The target is a DinB family protein from Geothrix.

Target sequence: MSQPWTTLFSLNRQVLMARNLADVTQDQADQPPAPHVNSITWILTHLVENRRWLLETLLESGDRPAATGPRSLAQLDAAMDETQAALAEAFDGVVDWREPRTHPVIQVALPLEQIVGTFLMEEAYHLGQIGTARKLMGMPGAMKAPETAKV

Starting binder sequence: DRERYRRLARRLVRFAERKAETVDDADRRQLRELIDEIKANPDGLDPEAYYSIYFFLEDLGFDASELREVFAQ

Computed backbone of the complex, before any changes:
């Protein structure tokens, strides 16, 4: 059973994130690709934290997630899979998508569906930044590889 | 929770004023426009506007942990 939100977050994970991280080494991920531009590791850590904040909001646990310290690509990749599964379960449990809840980042009341939308939008935006980081490091663009590949 | 939103608005103005001292002219102009917009709404902004402000500030490159602390008070 697939919620529309589950589908959208799965596309982020399986298409945007997986393709943009292909062949990225830990050293590449840790290096800011340009002055004042966040590293891939920073972006992924930020996204893991965002997914955990969203989960807390969906589950109404009341606990703030612990700050995510530095992590390897392998740890971040595993955390994204864990949060993906947890998000799918949490979305299935929502009874009323219009129910106001406190947005965990900005601390204002918004309908739950709007809160989820802000996290989806921010995640997709940052995944685009990873694509830019790949290009700045001289790697192939993630979305161009399927055009030249024949199966 | 209107008083909470008014307090948040005041914290955002002080944050933006402080950062305006350290950024380039283009970013400073954008921060001044944000300050003017917040001050034009003395009773606070709609809740949805605060996410737009957060995302705008994050996109300017300010530290997300610092921004979240401003909002968390």

All structures and binding outcomes here are predictions, with no measured affinities behind them.

The starting minibinder is the initial baseline. The first variant makes the replacement P47R in its third helix, where proline rests against the target's Val108. It underperforms in silico and has no reliable pose. A long, charged side chain may suit this nonpolar spot poorly.

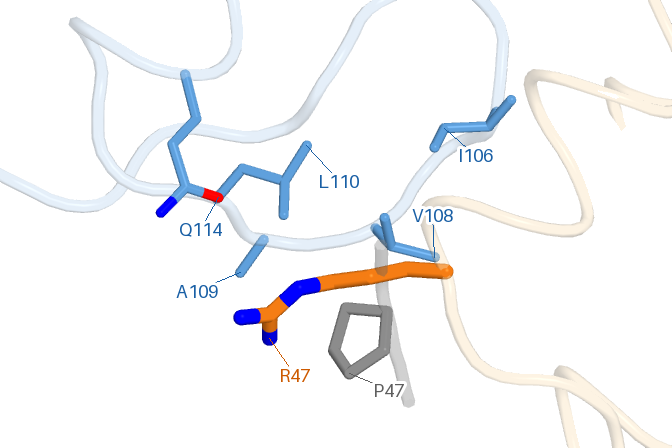
P47R near target Val108 and Leu110, with the old side chain gray, the new one orange and target residues blue. Each close-up shows one of several predicted models, with close polar atoms joined by dashes; the description keeps to bonds found in a majority of the models.

E58Q alters a glutamate that hydrogen-bonds to the target's His46 and His126 while lying near its like-charged Glu122. The replacement is predicted to destabilize the complex. The binder's placement becomes uncertain, suggesting that the carboxylate's pairing with the histidines outweighs any repulsion.

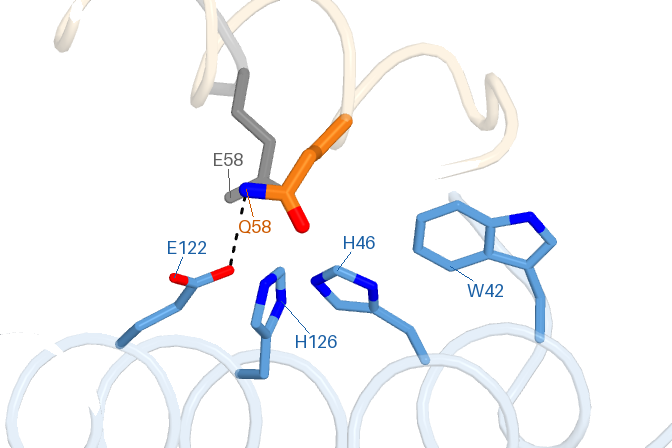
E58Q with target His46, Glu122 and His126.

Y50M and Y54Q together replace a tyrosine that grazes target Ile106 and Val108 and another that packs against Val105 and Ile106. This better predicted binder becomes the baseline. Met50 settles onto Ile106 and Val108, while Gln54 keeps Val105 and hydrogen-bonds to target Glu122. The pose also shifts, bringing the binder's Asp24, Ala26 and Asp27 to target His36, so the gain has several possible sources.

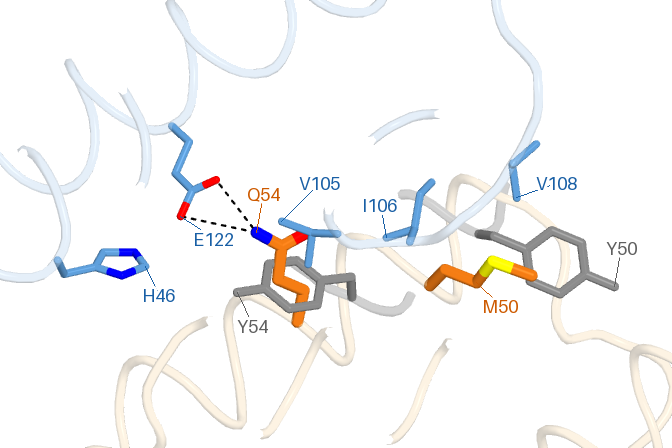
Y50M and Y54Q with target Val105, Ile106, Val108 and Glu122.

In the fourth helix, A64K and F71L change an alanine at the fringe of target His46, Asn50 and Trp53 and a phenylalanine lying on Val105 and Ile106. The variant is a poorer predicted binder and is dropped. Lys64 packs against the alanine's neighbors and forms a salt bridge with target Glu122, while Leu71 retains only Ile106. The binder's Met50 loses Val108 and its Asp63 nears target Glu49, which may offset the new contacts.

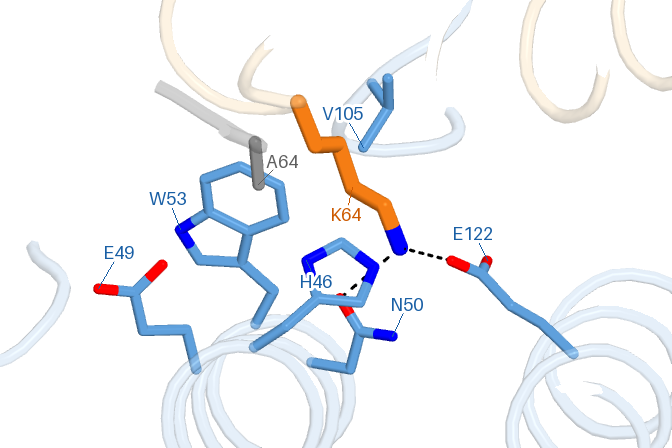
A64K with target His46, Asn50, Trp53 and Glu122.

F55H and D59H replace a phenylalanine against target Met121 and Glu122 and an aspartate hydrogen-bonded to Tyr125 and Gln129. Together they are predicted to destabilize the complex severely. No dependable pose emerges, and either the lost hydrophobic surface or the lost carboxylate could be responsible.

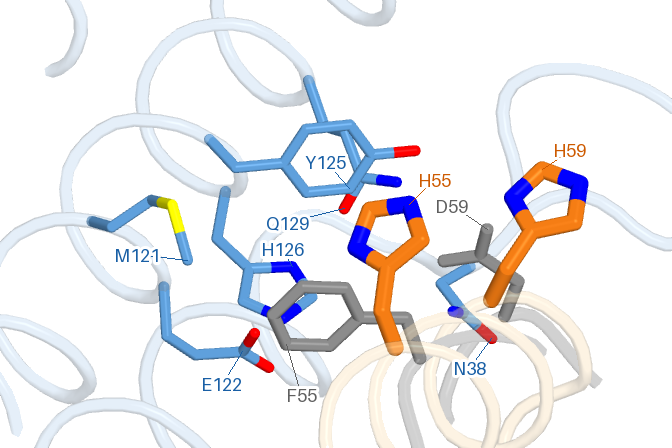
F55H and D59H with target Met121, Glu122, Tyr125 and Gln129.

E58R with D59S removes both the acid facing the target's histidines and the one facing Tyr125 and Gln129. Predicted binding is essentially unchanged, and the baseline stays. Ser59 only brushes target Asn38, but Arg58 hydrogen-bonds to Asn50 and makes a salt bridge with Glu122. Turning a repulsion into an attraction plausibly pays for the lost bonds, an exchange that glutamine could not offer.

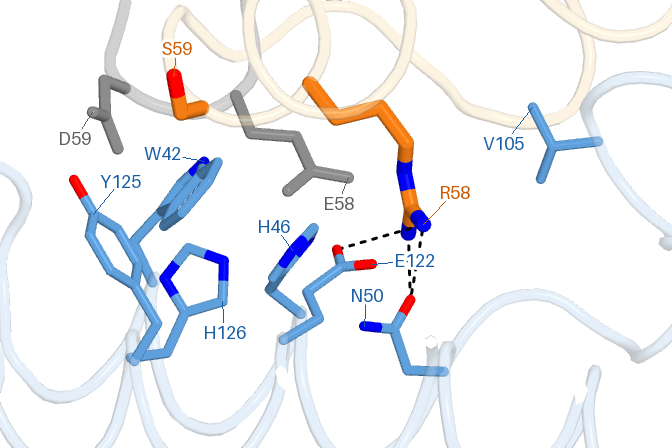
E58R and D59S with target His46, Asn50, Glu122 and Tyr125.

D59E lengthens the aspartate bonded to target Tyr125 and Gln129, and F71M replaces the ring on Val105 and Ile106. The pair underperforms badly in silico. With no trustworthy pose, the cause is unclear, although keeping the charge at position 59 does not protect this combination.

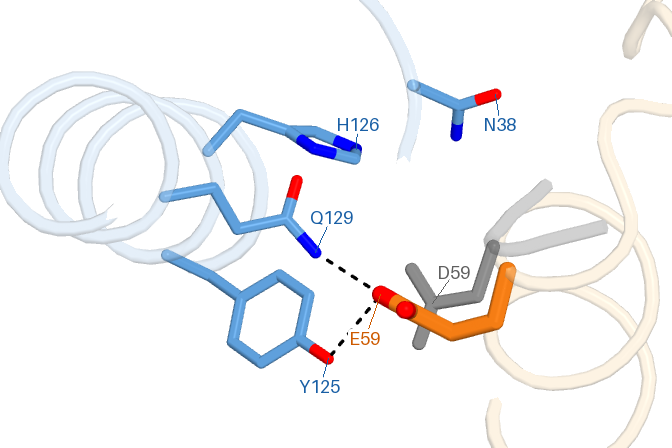
D59E with target Tyr125 and Gln129.

F15Y changes a residue with no lasting target contact, and Y51I changes a tyrosine lying against target His103, Ile106 and Thr118. The variant outperforms the baseline in silico and succeeds it. Tyr15 remains away from the target, Ile51 keeps Ile106 and Thr118, and the binder's Pro47 regains Val108. A compact, branched side chain may let the helix seat better, though Tyr15 could contribute indirectly.

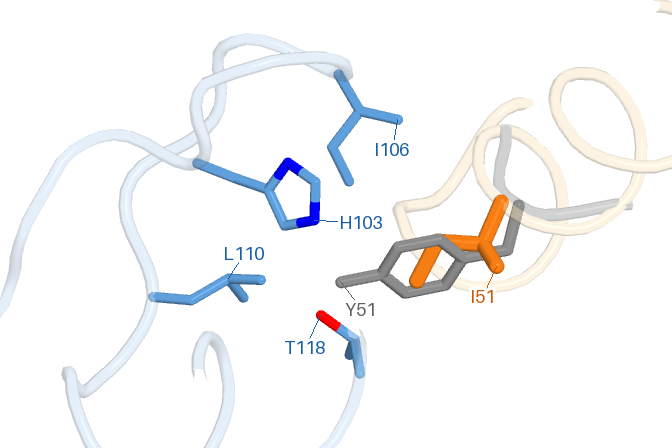
Y51I with target His103, Ile106 and Thr118.

G61D and A72P affect a loop glycine whose backbone hydrogen-bonds to target Trp42 and a helical alanine resting on Gln107. The result is a much poorer predicted binder and is discarded. The pose moves: Asp61's backbone bonds to target Asn38, Pro72 meets Trp53, and the binder's Asp24 and Asp27 release His36. Both replacements restrict the backbone, which might explain the rearrangement.

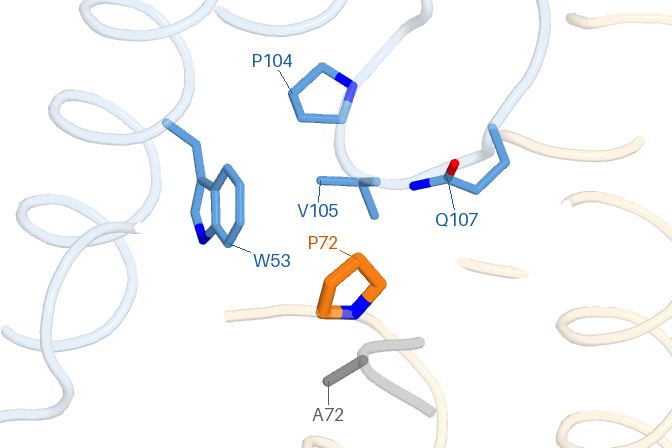
A72P with target Trp53 and Gln107, the earlier binder superimposed on the variant's pose.

E58H returns to the glutamate bonded to target His46 and His126. Alone, it is predicted to destabilize the complex sharply. His58 hydrogen-bonds to His46 and Glu122 but loses His126, and the binder's Asp63 approaches target Glu49. Like glutamine, a largely neutral histidine seems unable to replace a charged interaction here.

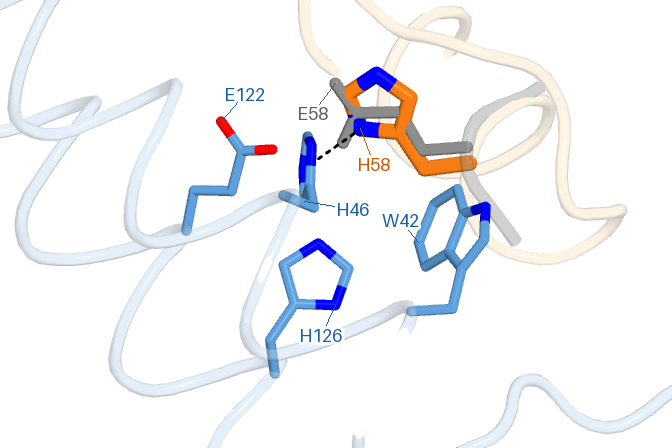
E58H with target His46, Glu122 and His126.

D59S is next paired with F71M, changing the aspartate at target Tyr125 and Gln129 and the phenylalanine that now spans Val105, Ile106 and Gln107. This variant underperforms in silico. Ser59 touches Tyr125 without the hydrogen bonds, Met71 loses Gln107, and the binder's Asp24 and Asp27 leave target His36. With no Arg58 to compensate, the missing bonds may matter more.

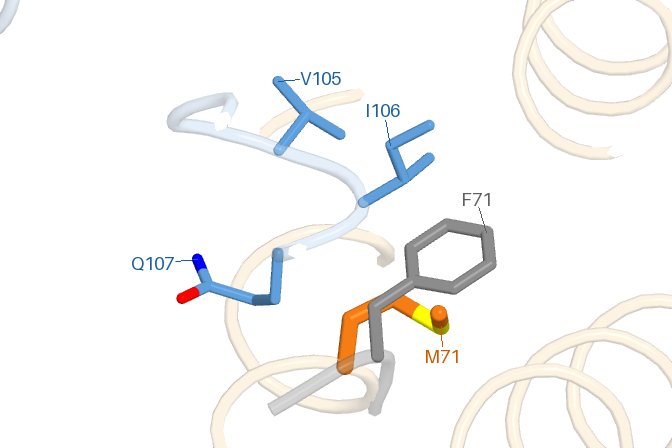
F71M with target Val105, Ile106 and Gln107.

F62M and D63N alter loop residues that only skim target Trp42. The computed outcome is about level, so the baseline is kept. Both new side chains remain peripheral, which probably explains their small effect.

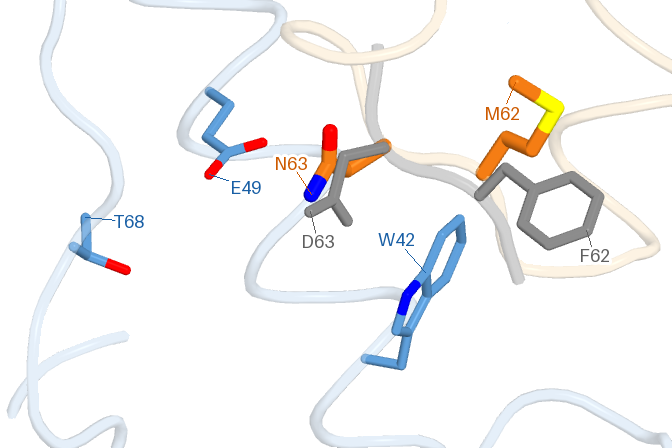
F62M and D63N with target Trp42 and Glu49.

F55L and D59R replace the ring against target Met121, Glu122 and Tyr125 and the aspartate bonded to Tyr125 and Gln129. A poorer predicted binder results. Leu55 keeps the same partners, whereas Arg59 gives up both of its own for a backbone hydrogen bond to target Asn38. That points toward position 59, without isolating it.

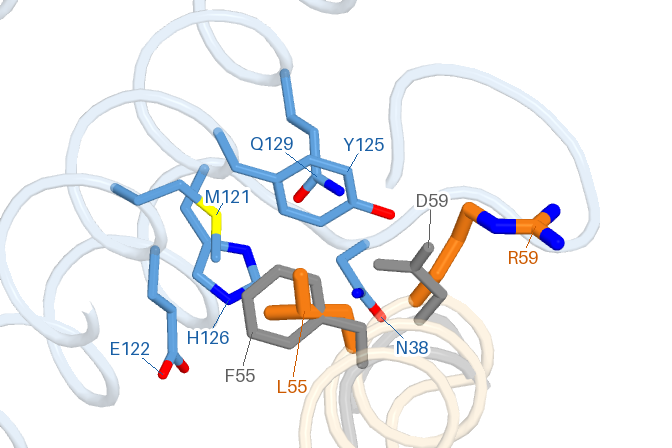
F55L and D59R with target Met121, Glu122, Tyr125 and Gln129.

A26D changes an alanine at the edge of target His36. It comes with R68Y, at an arginine that lies on target Trp53 and Pro104, forms a salt bridge with Glu56 and hydrogen-bonds to Pro104's backbone. The combination is predicted to destabilize the complex greatly. Asp26 packs against His36, and Tyr68 against Trp53 and the target's Arg64, but both of the old arginine's polar links vanish, a likely source of the loss.

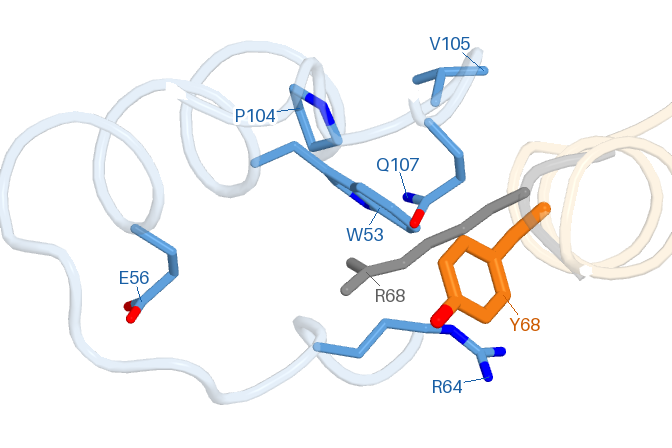
R68Y with target Trp53, Glu56, Arg64 and Pro104.

F71L appears on its own, replacing the ring across target Val105, Ile106 and Gln107. It is predicted to stabilize the complex and enters the baseline. Leu71 keeps Ile106 and Gln107, while the binder's Tyr5 reaches target Val108 and its Ile51 reaches His103. The smaller side chain may ease packing nearby. This also casts suspicion on A64K in the earlier pairing, although that baseline differed.

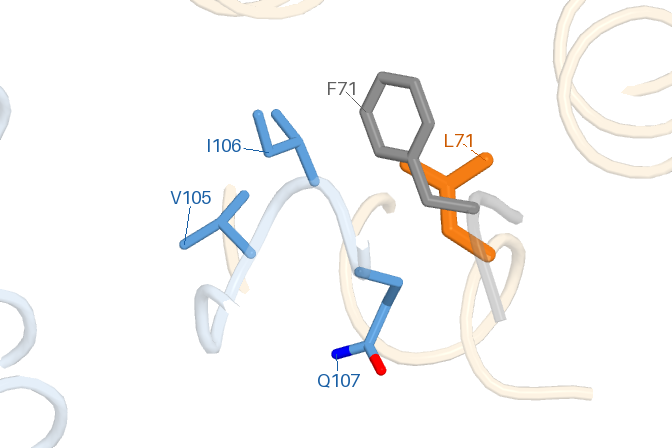
F71L with target Val105, Ile106 and Gln107.

L8F and A64I enlarge a leucine that grazes target residues Ile106 to Val108 and an alanine resting on Trp53. In silico, the variant underperforms. Phe8 packs against Gln107 and Val108, but Ile64 trades Trp53 for His46 and Val105, and the binder's Ser65 loses Trp53 too. As with lysine, bulk at position 64 may disturb the helix's seating.

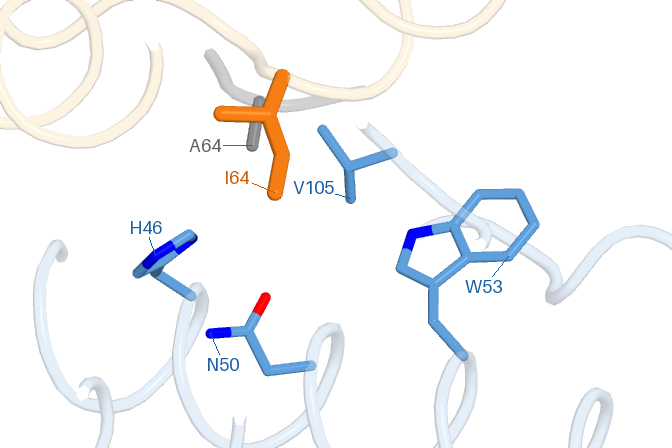
A64I with target His46, Trp53 and Val105.

L8K and F55M replace that same leucine and the phenylalanine on target Met121, Glu122 and Tyr125. The pair outperforms the baseline in silico and is adopted. Lys8 lies along Gln107 and Val108, Met55 keeps all the ring's partners, and the binder's Met50 and Leu67 gain target Val108 and Val105, respectively. Flexible side chains may fit these surfaces more closely, but neither replacement can be credited alone.

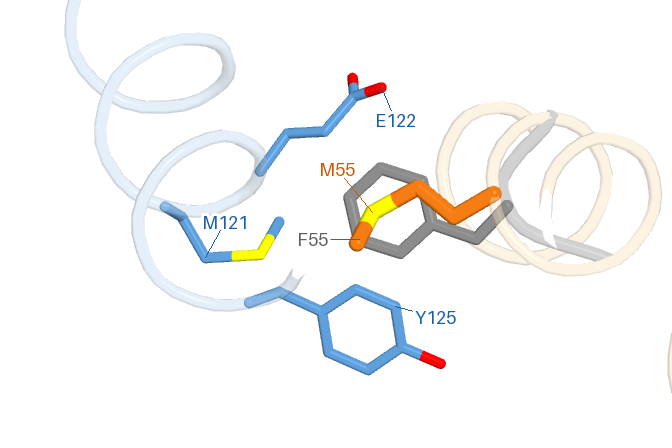
F55M with target Met121, Glu122 and Tyr125.

This variant is the best overall, a far better predicted binder than the starting design, with a confidently modelled interface. It carries L8K, F15Y, Y50M, Y51I, Y54Q, F55M and F71L.

Final binder sequence: DRERYRRKARRLVRYAERKAETVDDADRRQLRELIDEIKANPDGLDPEAMISIQMFLEDLGFDASELREVLAQ

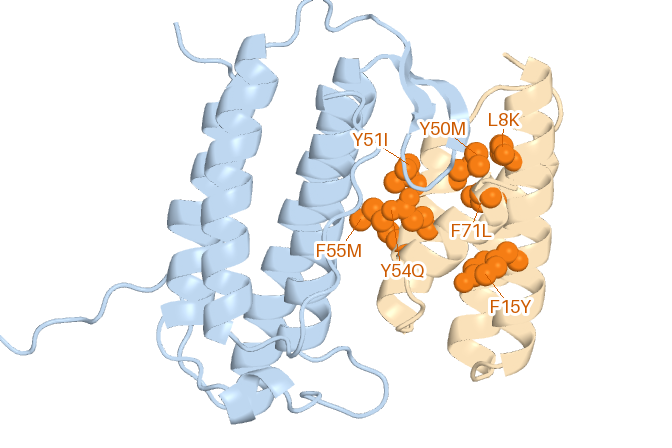
The final complex, with the target pale blue, the binder pale orange and side chains that differ from the start as orange spheres.

The predictions favor covering the target's Val105, Ile106 and Val108 with aliphatic side chains: the binder's Met50, Ile51 and Leu71, flanked by Pro47 and the long chain of Lys8. Methionine at binder position 55 suits target Met121 and Tyr125, and glutamine at 54 offers Glu122 a hydrogen bond. Apart from Leu71, these replacements have support only in pairs.

Around this packing, the predictions favor keeping the binder's Glu58 at target His46 and His126, Asp59 at Tyr125 and Gln129, and Arg68 at Glu56 and the Pro104 backbone. Arginine at 58 with serine at 59 is a roughly equal alternative, and positions 62 and 63 appear tolerant.

The clearest choices to avoid are glutamine or histidine at binder position 58 and arginine at 47. On the weaker evidence of paired replacements, the predictions also disfavor bulk at 64, tyrosine at 68, and backbone restrictions at 61 and 72.